# Reviewing a helical minibinder against MerR

A phenylalanine on one helix of the bacterial regulatory protein MerR marks this site, its ring met by several side chains from the first helix of an 87-residue minibinder.

Target sequence: MPTQKSDLIPIGEVANQLGITTRTIRYYEEIGLMGCPERLSGNTRMYGRPDILRLKFILKLKELGITLKEMQELAENFDVHNQDFATITPKLLDILDSHINKVDEKIAKLSSLRKEVVEYRARIVDILKGKTQPIQ

Starting binder: PSEEERRAIQLLLELGFFLAQPAFDREKRRILRNGPPPLSPEQREERRRKFLAASNELVRQMREYLGEERAEEVRAVFRAMEPFLYQ

A model of the two together, with the target as the first chain:
């Protein structure tokens, strides 16, 4: 895939633009989520528009709660000669269902905690009402 | 489809392309190191036909949900890889 060299920017600038570290970008390369970047004299990693869009998409998936390990699992089942969404879709649905279940559990726990805090606050207010009345 | 369904479809299409790119890079490196796999002309044509059908369908859906510019970017990637994989 041809990338014009005038459109390439170094890893430090990409990291700064995306609000992540260069170590994070190198880690994505190490685990196979990013391809090997083009290198110029001095061995500096250079990134084009397709690389930047791919980094943005990784960050988007992380915002949705999908882990890097889960991204790797999705990728390892991808066959270049059989690009059928059906193979990916069931595994993706399992991952999303697991995350939804975990979120539901956290919501239930937070709801219970909220009730406890509200009740405790109410008891404290009642105690303070007995203590804030003027003494004549 | 609802607006939420449309956004989900857009994400799934981008995810499919996201997963395809490292697979292309791995296969390209394998072919450069080891040469293409020994396939009969019938096997090679069958793989080529399946690749074109799947890639054309993904591009068609991306055009509908993500627009012409994005669809053409993706199509260009598939067109660059097809002769490398199957010729």
């Amino acid at each position: 895939m041809p990338t014009q060299k005038s459109d390439l920017i170094p890893i430090g600038e990409v990291a700064n633009q995306l609000g992540i570290t260069t170590r994070t970008i190198r880690y994505y390369e190490e685990i196979g989520l990013m391809g090997c970047p083009e290198r110029l004299s001095g061995n500096t990693r250079m990134y084009g528009r397709p690389d930047i869009l791919r980094l943005k998409f990784i960050l988007k998936l992380k915002e949705l709660g999908i882990t890097l390990k889960e991204m790797q699992e999705l990728a390892e089942n991808f066959d270049v000669h059989n690009q059928d969404f059906a193979t990916i879709t069931p595994k993706l649905l399992d991952i999303l269902d697991s995350h939804i279940n975990k979120v539901d559990e956290k919501i239930a726990k937070l709801s219970s905690l909220r009730k406890e805090v509200v009740e405790y606050r109410a008891r404290i207010v009642d105690i303070l009402k007995g203590k804030t009345q003027p003494i004549q | 489809p609802s607006e939420e369904e449309r956004r989900a479809i857009q994400l799934l299409l981008e995810l499919g392309f996201f997963l395809a790119q490292p697979a292309f890079d791995r296969e390209k490196r394998r072919i450069l190191r080891n040469g293409p796999p020994p396939l009969s002309p019938e096997q090679r044509e069958e793989r080529r036909r399946k690749f074109l059908a799947a890639s054309n369908e993904l591009v068609r859906q991306m055009r509908e949900y993500l627009g012409e510019e994005r669809a053409e970017e993706v199509r260009a990637v598939f067109r660059a890889m097809e002769p490398f994989l199957y010729q």

That residue, target F57, belongs to a hydrophobic face, and the binder also reaches a target loop containing F78, V80 and H81. All structures here are predicted, and every binding outcome is computed from them rather than measured. Each variant carries substitutions in the binder and is compared with the incumbent, the best design so far.

## The margins of the first helix

L13N/Q21M replaces a leucine resting on target F85 and a glutamine grazing target R54. Binding after the pair is predicted to be weaker, and the starting design stays. The variant has no reliable pose, so neither substitution can be singled out.

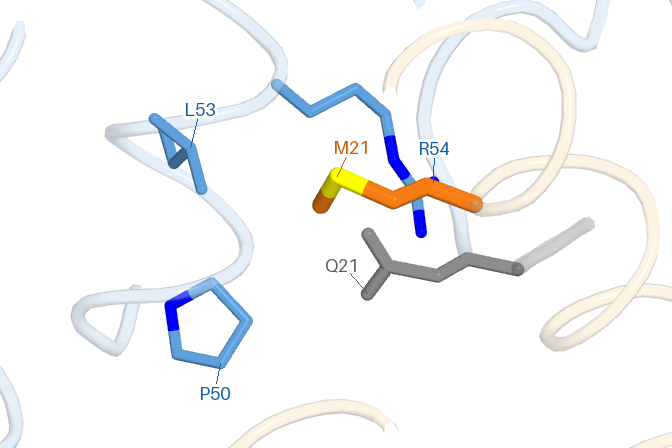
Q21M beside target P50, L53 and R54, with the old side chain gray, the new one orange and the target's residues blue. Here and below, any dashes link polar atoms that lie close in one sampled model; only those that persist from model to model count as bonds in the text.

F24R exchanges a ring lying against target V80 and Q83 for arginine. The predicted change in binding is a decrease, and the substitution is dropped. No dependable pose emerges, though a flexible, charged chain may be a poor partner for the target valine.

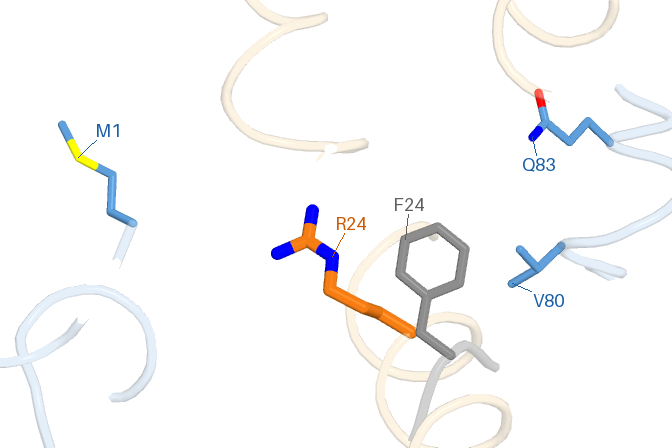
F24R with target M1, V80 and Q83.

F24Y/V77E adds a hydroxyl to that same ring and puts an acid in place of a third-helix valine with no consistent target contact. The variant is modelled as likely far tighter and becomes the incumbent. Binder Y24 only brushes target V80, binder E77 meets target M1, and binder L13 leaves target F85. These contacts do not explain so large a gain, and the credit belongs to the pair.

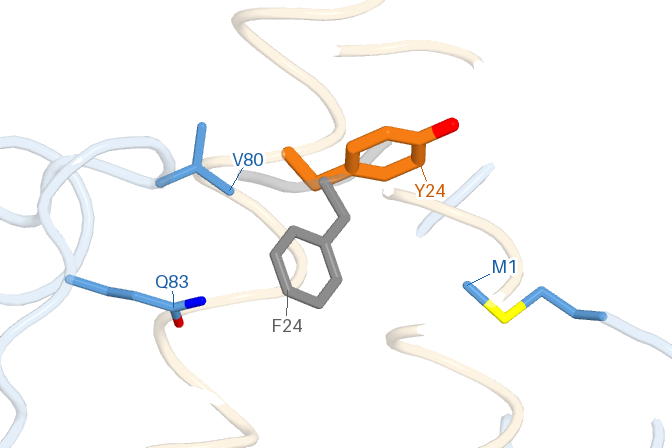
F24Y with target M1, V80 and Q83.

## The hydrophobic face and the adjoining loop

L15F enlarges a leucine seated among target F57, I88 and L92. Binding after L15F is predicted to be far weaker, so leucine stays. The ring keeps those partners and adds target L61 and L74, but binder Q21, A23 and R26 lose contacts. The extra bulk plausibly shifts the whole helix.

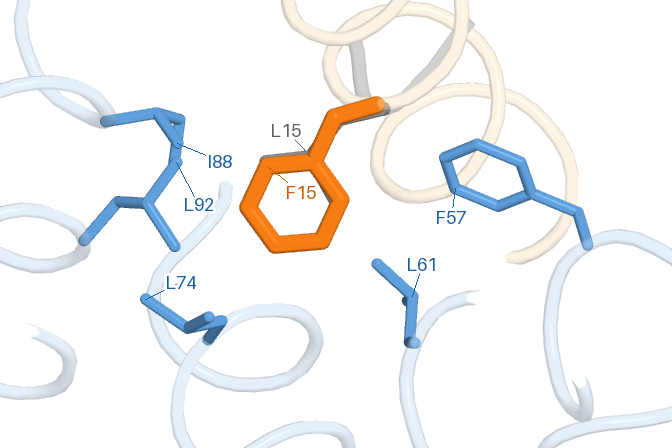
L15F among target F57, L61, L74, I88 and L92.

R26K alters an arginine that hydrogen-bonds to the backbone of target A75, E76 and F78 and leans on E76. The computed effect on binding is a decrease, and arginine is retained. Lysine finds no lasting contact. In this incumbent, charge alone apparently cannot replace a guanidinium group that bridges several backbone carbonyls.

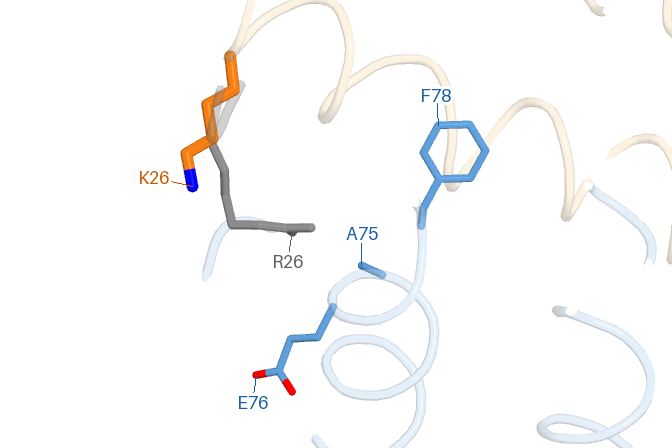
R26K beside target A75, E76 and F78.

Q21W puts tryptophan where glutamine now lies against target R54. The model makes this variant likely far looser than the incumbent, and it is set aside. The indole may be too large for the space, but there is no trustworthy pose to confirm that.

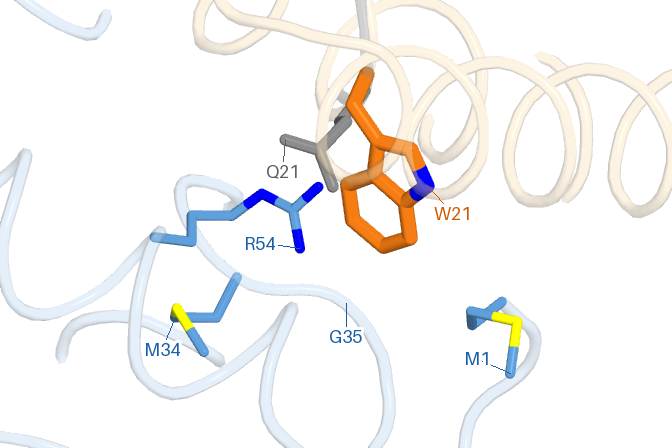
Q21W with target M1, M34, G35 and R54.

L85F changes a leucine on the binder's third helix that touches target V80 and H81. Binding afterward is expected to be much weaker, and the incumbent stands. The new ring only skims target V80, while binder R26 loses its bonds to target A75 and E76. A rigid ring here may disturb how the binder seats the loop.

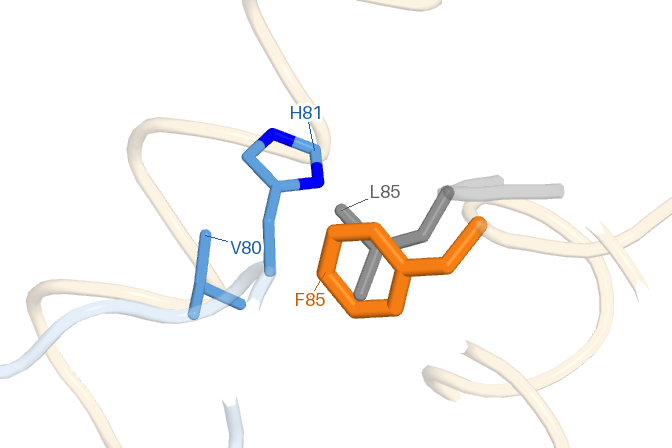
L85F next to target V80 and H81.

L19V shortens a side chain surrounded by target L74, A75, F78 and I88. The predicted change in binding is an increase, and L19V joins the incumbent. Valine keeps the same partners, while binder R26 gives up its contact with target E76. The smaller residue may fit with less crowding, although the contacts alone do not account for the gain.

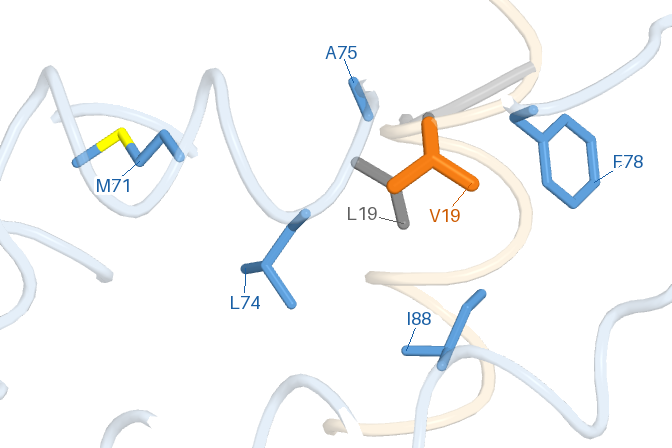
L19V among target M71, L74, A75, F78 and I88.

A20V/R26P replaces an alanine in glancing contact with target F78, Q83 and F85, along with the arginine bonded to the backbone of target A75 and F78. The variant is predicted to be far looser and is not kept. Its pose is uncertain. Proline cannot donate those hydrogen bonds and may distort the helix, but its effect cannot be separated from the valine's.

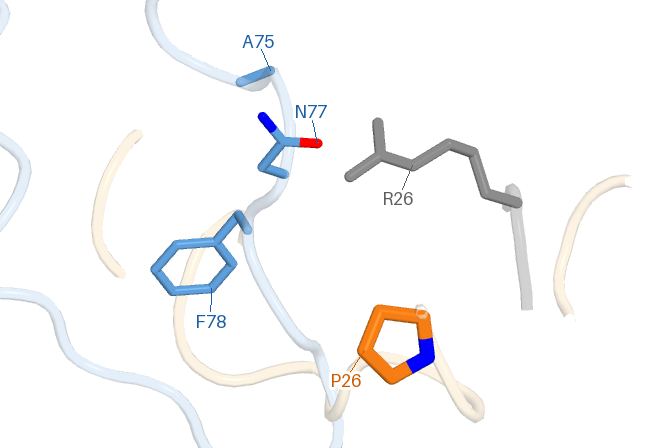
R26P, with the variant laid onto the earlier design's pose, near target A75, N77 and F78.

## Along the contact stripe of the first helix

L11F swaps a leucine touching target F57 and L64 for a ring. Binding after L11F is computed to be about the same, so the incumbent keeps leucine. Phenylalanine holds both contacts and also reaches target L61, suggesting spare room with little reward for filling it.

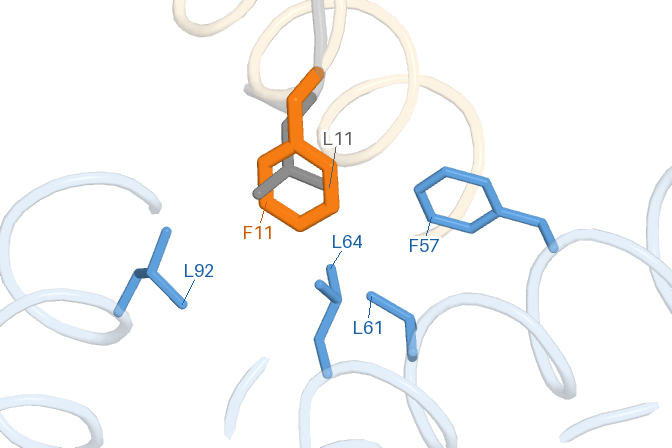
L11F with target F57, L61, L64 and L92.

Y24I/A80L changes the tyrosine that brushes target V80 and a third-helix alanine with no regular target partner. Predicted binding shows a decrease, and both substitutions are dropped. Binder I24 settles against target V80 and binder L80 stays unengaged, while binder A23 and F51 lose target V80 and binder R26 loses its bond to target F78. A preference for a ring at binder position 24 would fit all the variants there, but this pair does not isolate it.

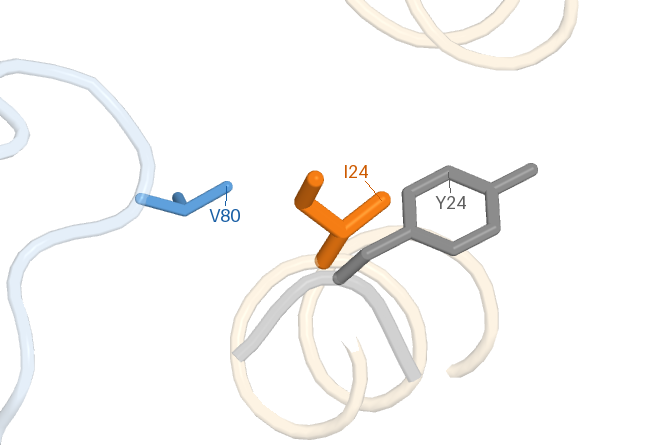
Y24I beside target V80.

A23I enlarges an alanine tucked against target F78 and V80. The variant is modelled as likely much looser than the incumbent, so alanine remains. Isoleucine touches the same residues, but binder R26 loses its backbone bonds and binder Q21 leaves target R54. The branched side chain probably props the helix away from its former seat.

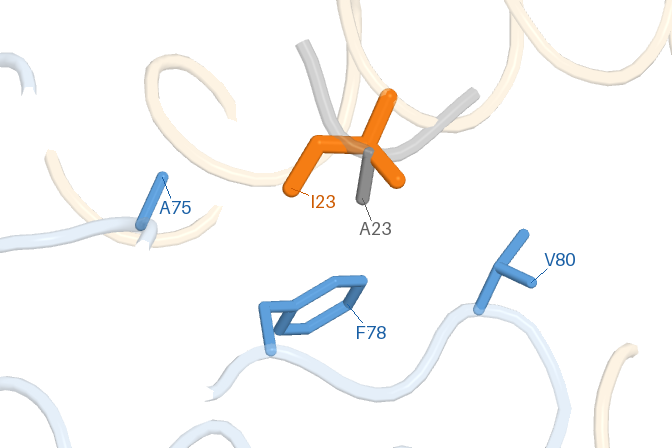
A23I with target A75, F78 and V80.

L15Q puts an amide in place of the leucine now enclosed by target F57, L61, I88 and L92. Binding after L15Q is predicted to be far weaker, and leucine again stays. Glutamine retains only target F57 and L92, and binder L11, V19 and A23 also shed contacts. Burying a polar group is likely costly; together with L15F, this suggests that the pocket selects for both hydrophobicity and size.

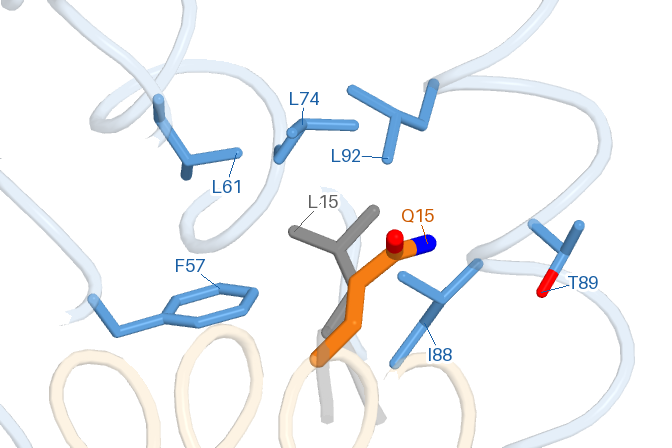
L15Q among target F57, L61, L74, I88, T89 and L92.

## The rim of the hydrophobic face

P22V replaces a first-helix proline that rests on target A75. The computed change in binding is an increase, and P22V is carried forward. Valine keeps that partner and adds target L33, while binder D25 gains a hydrogen bond to the backbone of target G35 and binder A20 meets target F85. Binder F18 loses target L61 and M71, and binder Q21 its hydrogen bond to target R54. The wider reach, perhaps helped by restoring a backbone NH to the helix, seems to outweigh those losses.

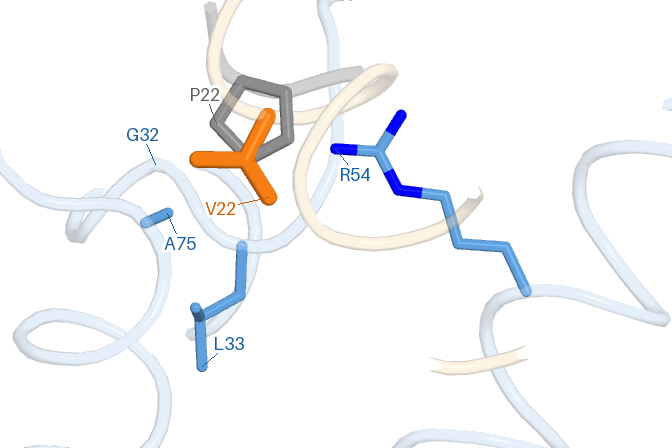
P22V with target G32, L33, R54 and A75.

R26K is now made in this incumbent, where arginine bonds to the backbone of target A75 and F78. The variant is predicted to be roughly on par, and arginine stays. As before, lysine has no persistent contact. The arginine may matter less now that it no longer engages target E76 and the helix has additional support near target L33 and G35.

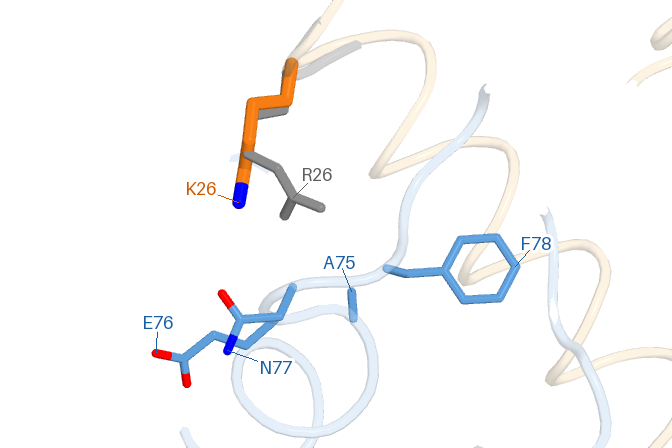
R26K beside target A75, E76, N77 and F78.

L12F changes a leucine lying against target T89. Binding after L12F is expected to be about the same, leaving the incumbent in place. The ring touches target L92 instead, apparently an even trade.

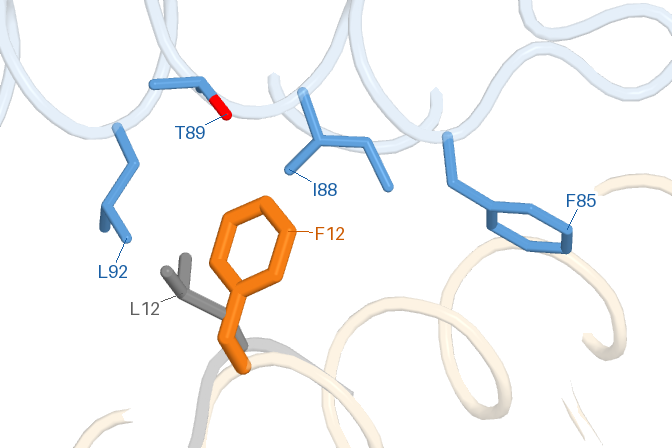
L12F with target F85, I88, T89 and L92.

## The interface as a whole

The best design overall is L19V/P22V/F24Y/V77E, predicted to bind far better than the start and modelled with a confident interface.

Final binder: PSEEERRAIQLLLELGFFVAQVAYDREKRRILRNGPPPLSPEQREERRRKFLAASNELVRQMREYLGEERAEEVRAEFRAMEPFLYQ

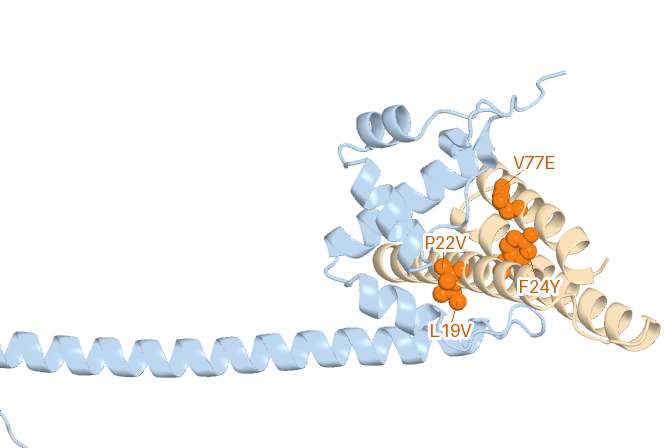
The final complex, with the target pale blue, the binder pale orange and the side chains that differ from the start as orange spheres.

The predictions favor a helix that lays binder L11, L15, F18 and V19 across the target face running from F57 to L74 and I88. Fit appears to matter more than bulk: leucine is preferred to phenylalanine or glutamine at binder position 15, valine to leucine at 19, valine to proline at 22, and alanine to isoleucine at 23. Binder positions 11 and 12 accept either leucine or phenylalanine.

Around that core, the models favor leucine at binder position 85 and probably an aromatic residue at 24, where tyrosine is supported only in combination with binder E77. Binder R26 bonds to the target backbone, though its advantage over lysine depends on context. Other modelled polar contacts are untested by substitution: binder D25 with target G35 and R54, binder E27, R47 and Y86 with target H81, binder S55 with target Q83, and binder E73 with target R49. Within the binder, the predictions argue against added bulk at 15, 21, 23 and 85, a polar side chain at 15, and arginine at 24.